The target was the leucine-rich repeat-containing N-terminal plant-type domain-containing protein from Fagus sylvatica.

Target sequence: MGTSSLDNKTDGRVTELHLSSPLDADGSFYYKKRLGGEISPSMLELGFLNYLNLSFNDFNLTHIPSFLGSMGSLRHLDLRWAKFSGLIPHPLGNLSSLRYLDLGGNDFNHACIPSFLGSMGNLRHLGLLRANFSGLIPH

Starting minibinder sequence: MTRRIKELRRRDDGTYLAVIEVENDDGDSITIRIIFNAPDGPEETAERVASLIRKLVVALRLVA

Predicted starting complex, target first:
């Protein structure tokens, strides 16, 4: 990682990114601010990241970035209600340290739940509610 | 797009919290949080991370 913009020699080792947008607590909506667009592969420069929360955003039915599966330090990945769609990228199964994964509230277009999710042996939480899957949760 | 550190504090476990406001060209803003280790001091580290935030998301926009 010699091209990192993180100035990696004395880097503040970023361990957690909390990019969740606020929710309306009382159900009224005046103006709801959310992150959108596409998530940059520059996030891979955070080699010590163990917690990523992108929940309650609007990524406009894009796919979950496959490069997240290369972030080997991740223990917690929260992607709830972020308007992700398409296929769940197989490289997420490479996250051998992951203990928390929540994909709920997205739209995976009646796809089957990928079997690799059941093979992730360190998961203590797998959230799939209201994500428009067609199958049973694998073990 | 601009970003500004709103809060910088040490947590009980020795890590640091930076609360960063990100503002788009229309003046709308959202607050994000970064937890990090700062063995060489927290303030310059937090500023370097804040200056890199725009590279972590291809486009930050507020969506109604």
């Amino acid at each position: 990682m010699g091209t990192s913009s993180l100035d990696n020699k004395t880097d503040g080792r970023v361990t957690e990114l909390h990019l969740s947008s606020p929710l309306d607590a009382d159900g009224s909506f005046y103006y709801k601010k959310r992150l959108g667009g596409e998530i940059s592969p520059s996030m891979l420069e955070l080699g010590f990241l163990n917690y990523l929360n992108l929940s309650f955003n609007d990524f406009n039915l894009t796919h979950i970035p496959s490069f997240l599966g290369s972030m080997g330090s991740l223990r917690h990945l929260d992607l709830r209600w972020a308007k992700f769609s398409g296929l769940i990228p197989h490289p997420l199964g490479n996250l051998s340290s992951l203990r928390y994964l929540d994909l709920g509230g997205n739209d995976f277009n009646h796809a089957c739940i990928p079997s690799f999710l059941g093979s992730m042996g360190n998961l203590r939480h797998l959230g799939l509610l209201r994500a428009n899957f067609s199958g049973l949760i694998p073990h | 797009m601009t970003r500004r550190i709103k809060e910088l504090r040490r947590r009980d476990d020795g890590t640091y919290l930076a609360v960063i406001e990100v503002e788009n060209d229309d003046g709308d803003s959202i607050t994000i949080r970064i937890i990090f280790n700062a063995p060489d001091g927290p303030e310059e580290t937090a500023e370097r991370v804040a200056s890199l935030i725009r590279k972590l998301v291809v486009a930050l926009r507020l969506v109604a």

All structures were predicted, and binding outcomes were computed from them rather than measured.

Trial 1 made I34W and F36L in the starting design, the first parent, and gave a large loss in predicted affinity. In the binder's third strand, I34 had rested against target V14 and L17, and F36 against target V14. The variant could not be placed reliably on the target. Tryptophan may have been too bulky for this hydrophobic patch, but neither mutation was tested alone.

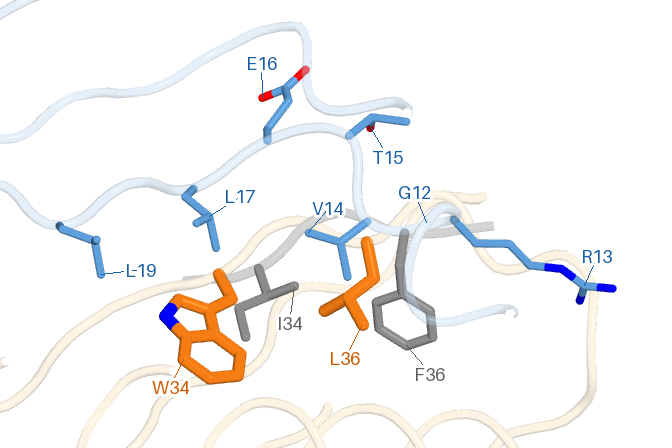
I34W and F36L near target V14, E16 and L17, with old side chains in gray, new ones in orange and target residues in blue. Dashes in these pictures mark polar contacts in a single prediction; some don't hold up in repeat predictions, and the text doesn't count them.

Trial 2 compared N37P with the parent, and the parent was by far the better predicted binder. Binder N37, just past the third strand, had formed a backbone hydrogen bond with target R13, whereas the variant had no dependable binding arrangement. Proline lacks an amide hydrogen and restricts the backbone, either of which could have disrupted that pairing.

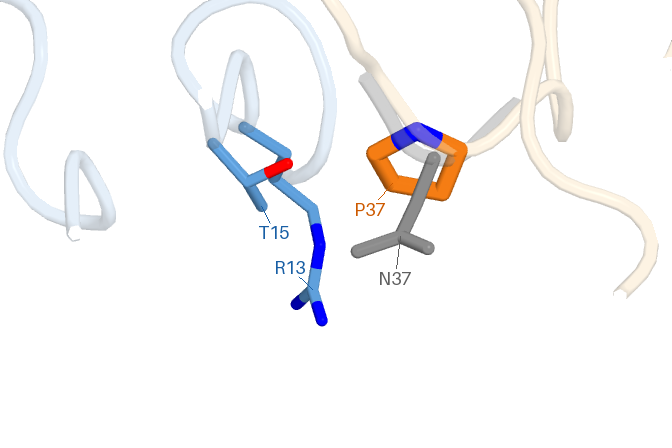
N37P beside target R13 and T15.

Trial 3 introduced L62V, which was expected to strengthen the complex. Both leucine and valine lay against target K33 from the binder's fourth strand, while binder T45 lost its contact with target G12. The contacts did not explain the gain, though valine's preference for strands may have helped. The variant became the parent.

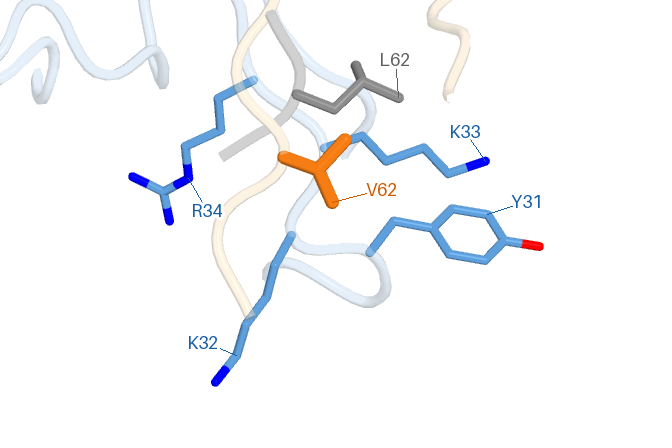
L62V beside target Y31, K32, K33 and R34.

Once I35V and K55R were made in trial 4, the binder was predicted to grip the target more tightly than the parent did. Binder V35 preserved the third strand's backbone bonds to target T15 and E16. In the binder's helix, K55 had only grazed target E45, but R55 formed a salt bridge with it. Binder R11 also gained a salt bridge to target E16, while binder R33 lost a hydrogen bond to target H18. The new charge pairs plausibly helped, although the mutations were not separated. Both were kept.

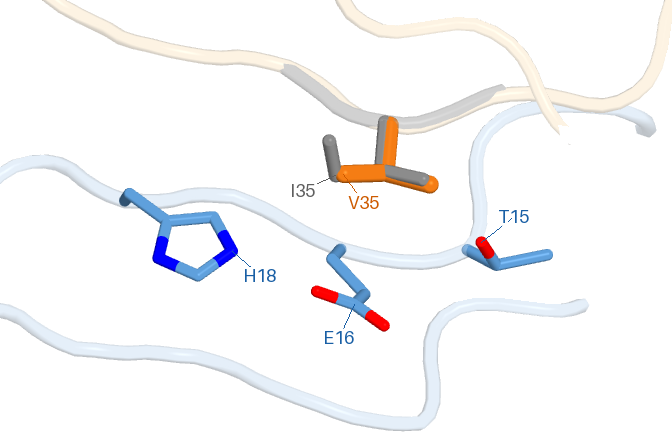
I35V beside target T15, E16 and H18.

Trial 5 combined I30R and L56A, for a gain in predicted affinity. In the third strand, binder I30 had touched target L35. Arginine kept that contact, reached target K33, and hydrogen-bonded to target S21 and the S20 backbone, suiting a long side chain with a polar tip. In the helix, L56 had leaned on target S42 and M43, whereas A56 met target L46 and bonded to target S42 through its backbone. The binder shifted, gaining a backbone bond from its N37 to target G12 and losing its I34 contacts with target V14 and L17. Neither mutation could be credited alone, and both were carried forward.

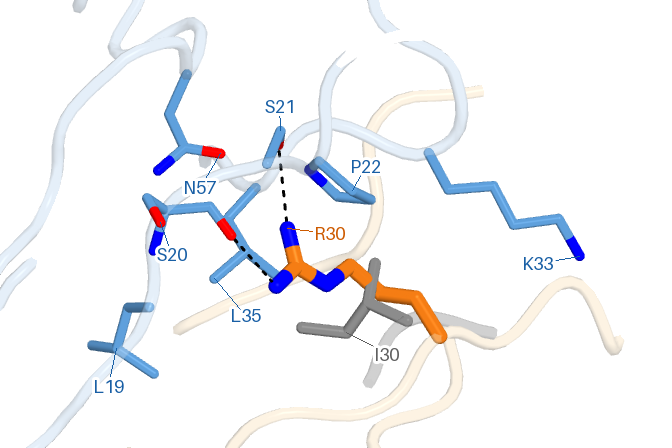
I30R among target S20, S21, K33 and L35.

Trial 6 set A59S against the parent, and the parent was predicted to bind much better. Binder A59, in the loop after the helix, had lain against target E38 and shared a backbone hydrogen bond with it. Serine only brushed target G36 and G37, and the bonds from binder R30 to target S21 and binder A56 to target S42 disappeared. Loss of the loop's backbone pairing probably contributed.

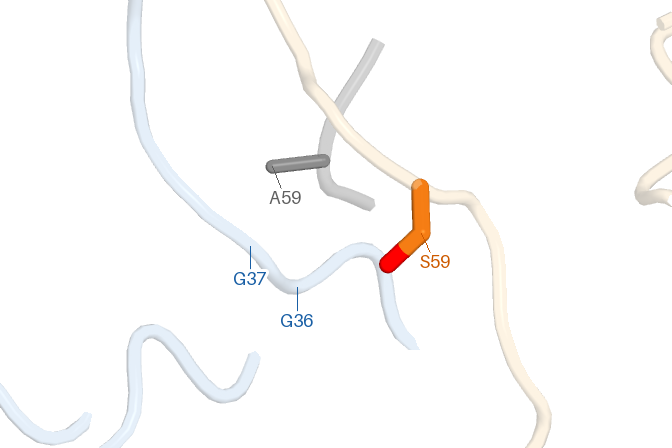
A59S near target G36 and G37, with the old binder laid onto the new pose.

Trial 7 made V57L, L60F and V63I, which together were expected to weaken the complex. At the helix end, L57 reached target L19, where valine had made only marginal contacts nearby. Binder I63 retained the backbone bond to target R34, but its packing moved from target R34 and L35 to G36 and D58. In the fourth strand, L60 had nestled against target I39 and F59, while phenylalanine met target L35 instead. Leaving that hydrophobic pair may have been costly, though the other mutations could have contributed.

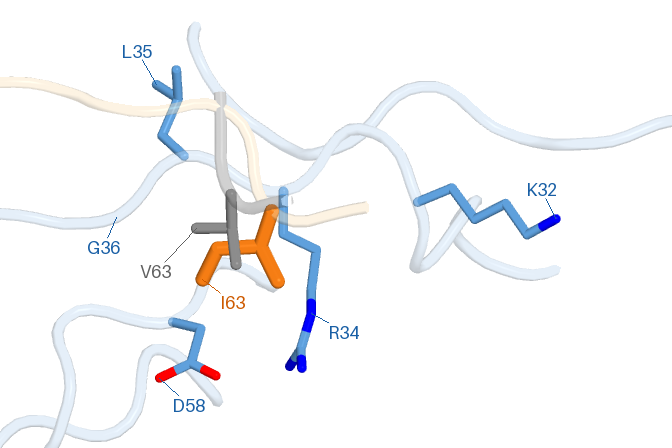
V63I near target R34, L35, G36 and D58.

With F36W, A59G and L60Q in trial 8, the binder was predicted to hold the target far more loosely than the parent did. Binder W36 still touched target V14, but G59 had no lasting contact, and Q60 lay by target G36 and G37 instead of I39 and F59. The binder shifted, and its T45 and R48 lost their polar links to target D11. A flexible glycine next to a polar glutamine may have unseated the segment after the helix.

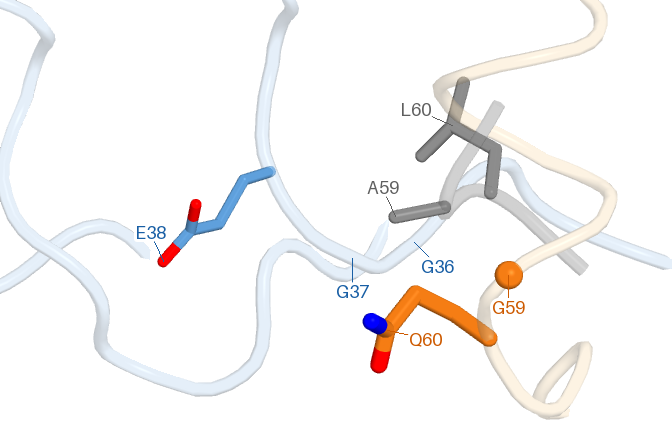
L60Q and A59G near target G36, G37 and E38, with the old binder laid onto the new pose.

Trial 9 paired I32V with L60F and produced a large drop in computed affinity. Binder V32 kept the third strand's contact with target L19, while F60 again traded target I39 and F59 for L35. The binder moved, and its helix lost the hydrogen bond and salt bridge to target D11. L60F seemed the likelier cause because its partners changed, but it was not isolated.

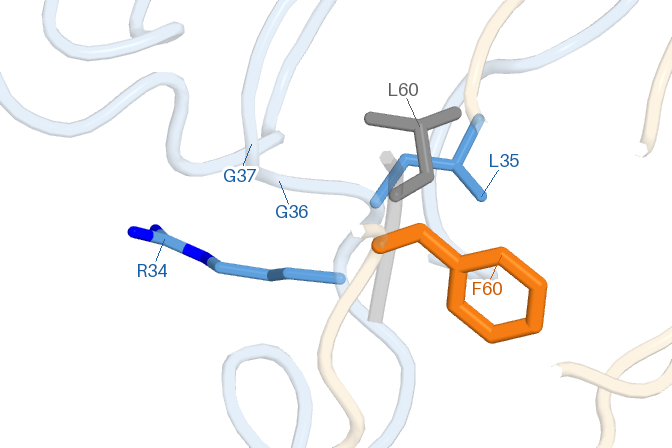
L60F near target R34, L35 and G36, with the old binder laid onto the new pose.

Trial 10 compared the parent with a variant carrying N37E and A59S, and neither was clearly the better predicted binder. Binder E37 kept asparagine's contact with target T10 and its backbone bonds to target G12 and R13, and also touched target T15. This time S59 held the backbone bond to target E38. Serine's effect therefore seemed to depend on whether that pairing survived, although the contacts did not show how N37E helped. The parent was retained.

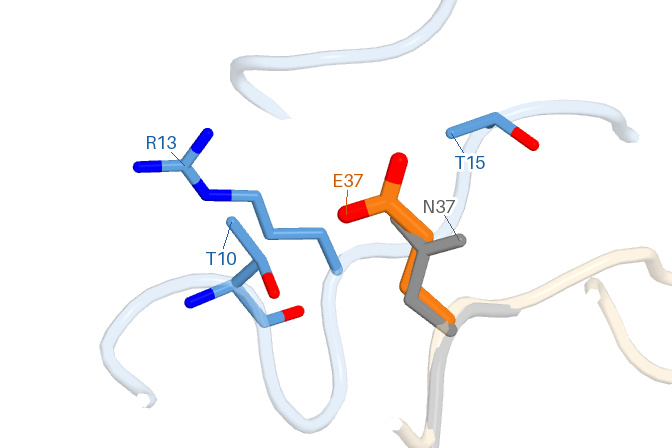
N37E beside target T10, R13 and T15.

Trial 11 brought D28N, I32V and I34A into the third strand, and the complex was expected to be stronger. Binder position 28 made no stable contact before or after, V32 stayed against target L19, and A34, like the parent's isoleucine, only skimmed the target. The new contacts came from the helix, where binder I53 reached target L17 and binder V57 reached target L19. Smaller strand side chains may have made room for the helix, though no single mutation could be credited. All three entered the parent.

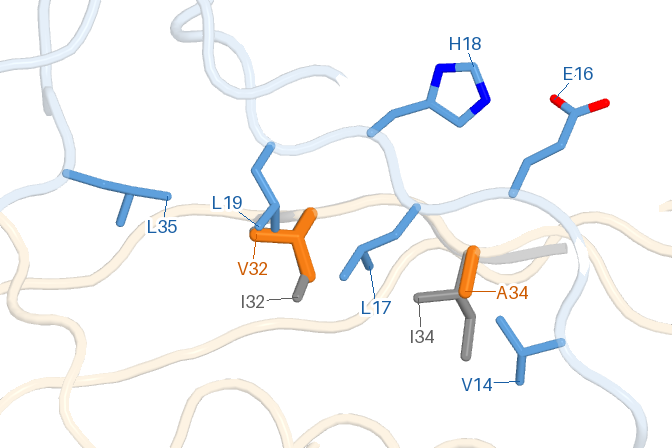
I32V and I34A near target V14, L17 and L19.

After R33S, A34V and N37Q in trial 12, the modelled grip on the target was about as tight as the parent's. Binder S33 kept the backbone bond to target H18, and Q37 kept those to target G12 and R13. Binder V34 gained contact with target V14, but V57 lost target L19. Positions 33 and 37 probably tolerated the changes because they bonded through the backbone. These mutations were not kept.

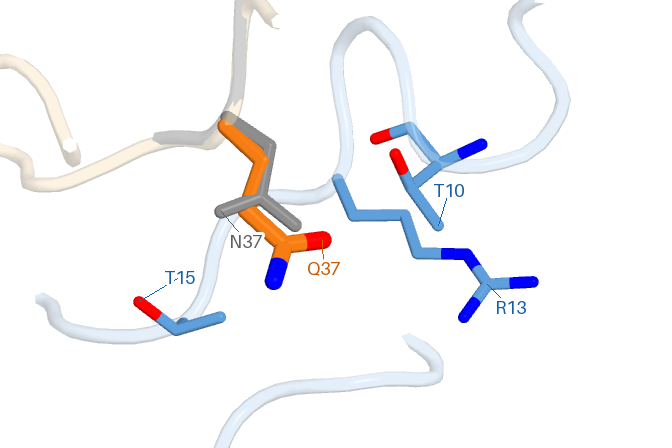
N37Q beside target T10, R13 and T15.

Trial 13 tested P39F with L60T and gave a large loss in predicted affinity. Binder P39, in the loop before the helix, had rested on target N8 and D11. Phenylalanine still touched target N8 and bonded to target D11 through its backbone. Binder T60 left target I39 and F59 for L35, and the binder shifted. Threonine was plausibly too short and polar to replace leucine, though P39F may have shared the blame.

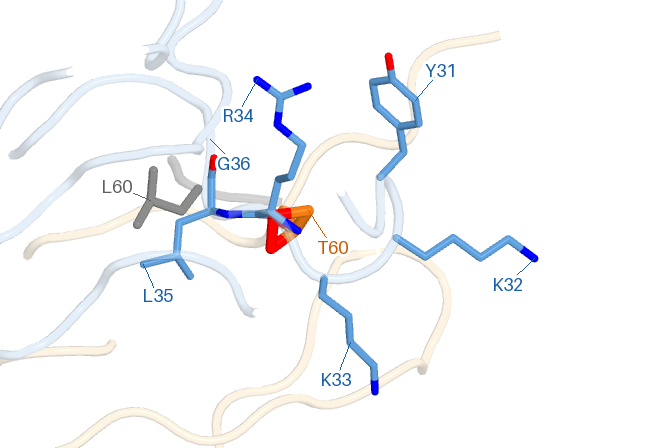
L60T near target R34, L35 and G36, with the old binder laid onto the new pose.

Trial 14 weighed R30L against the parent, and the parent was much the better predicted binder. Binder R30 had hydrogen-bonded to the backbone of target S20 and K33 while lying along target K33 and L35. Leucine kept only the L35 contact, and binder N37, P39 and T45 lost packing around target T10 and D11. This single mutation suggested that hydrophobic contact could not replace arginine's reach and hydrogen bonding.

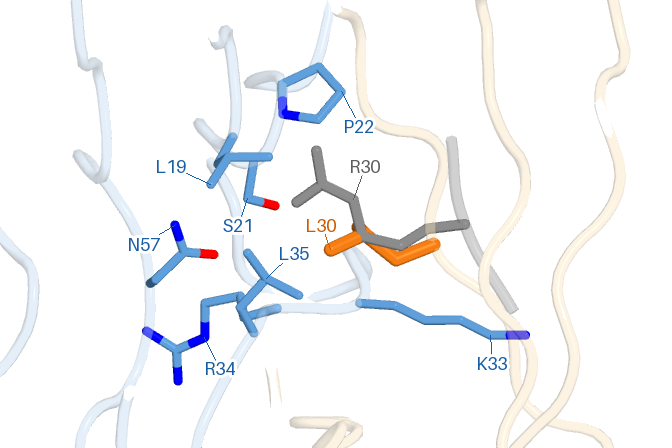
R30L among target S21, K33 and L35.

Trial 15 introduced L60Y, which was expected to weaken the complex greatly. Tyrosine gave up leucine's contacts with target I39 and F59 and found no consistent partner, and binder T45 lost its hold on target D11. As the only mutation made alone at position 60, it gave the clearest sign that this site suited a medium aliphatic side chain better than a large ring with a polar tip.

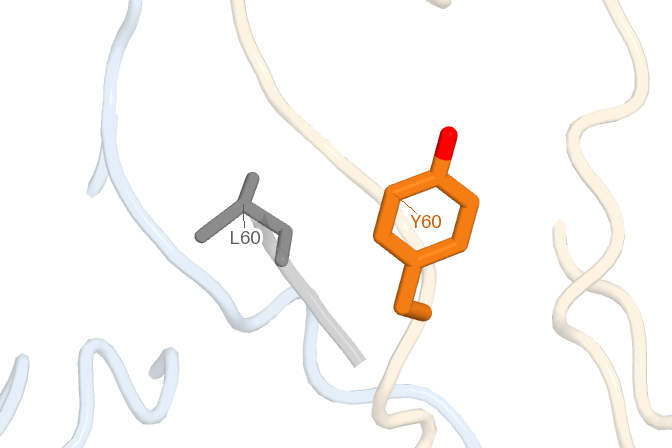
L60Y with the old binder laid onto the new pose and no target residue near enough to draw.

Once A59K was made in trial 16, the binder was predicted to grip about as tightly as the parent did. Lysine preserved the backbone bond and packing with target E38 and also touched target S40, but formed no salt bridge. The position evidently had room for a long side chain, so backbone placement seemed more important than size. The mutation was not kept.

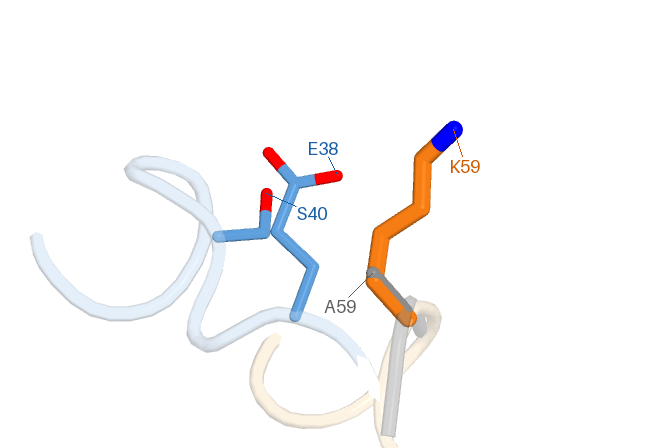
A59K beside target E38 and S40.

The best design overall came from trial 11 and carried D28N, I30R, I32V, I34A, I35V, K55R, L56A and L62V. Its interface was confidently modelled, and it was predicted to bind far better than the starting design.

Final sequence: MTRRIKELRRRDDGTYLAVIEVENDDGNSRTVRAVFNAPDGPEETAERVASLIRRAVVALRVVA

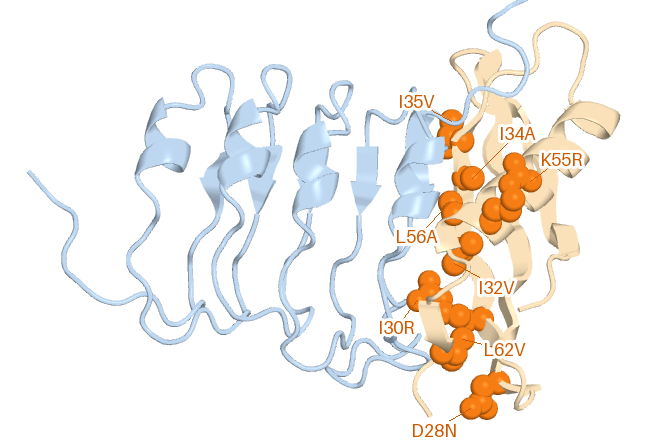
The final complex, with the target in pale blue, the binder in pale orange and side chains that differ from the start as orange spheres.

The predictions favored a binder that paired its backbone with two stretches of the target. Binder positions 33, 35 and 37 bonded along target G12 to H18, and positions 59, 61 and 63 bonded to target E38, G36 and R34. Side chains at 33, 37 and 59 could vary when those bonds survived. The clearest side-chain preferences were leucine at binder position 60, against target I39 and F59, and arginine at 30, reaching the backbone of target S20 and K33. Valine was also preferred to leucine at binder position 62. Combined mutations supported binder R55 opposite target E45, and small side chains at binder positions 32, 34 and 56, with the helix covering target V14, L17, L19 and L46.

The predictions disfavored proline at binder position 37, leucine at 30, aromatic or polar replacements at 60, and I34W together with F36L. Serine or glycine at 59 was also a risk, since both variants that lost the backbone bond to target E38 were predicted to bind far more weakly.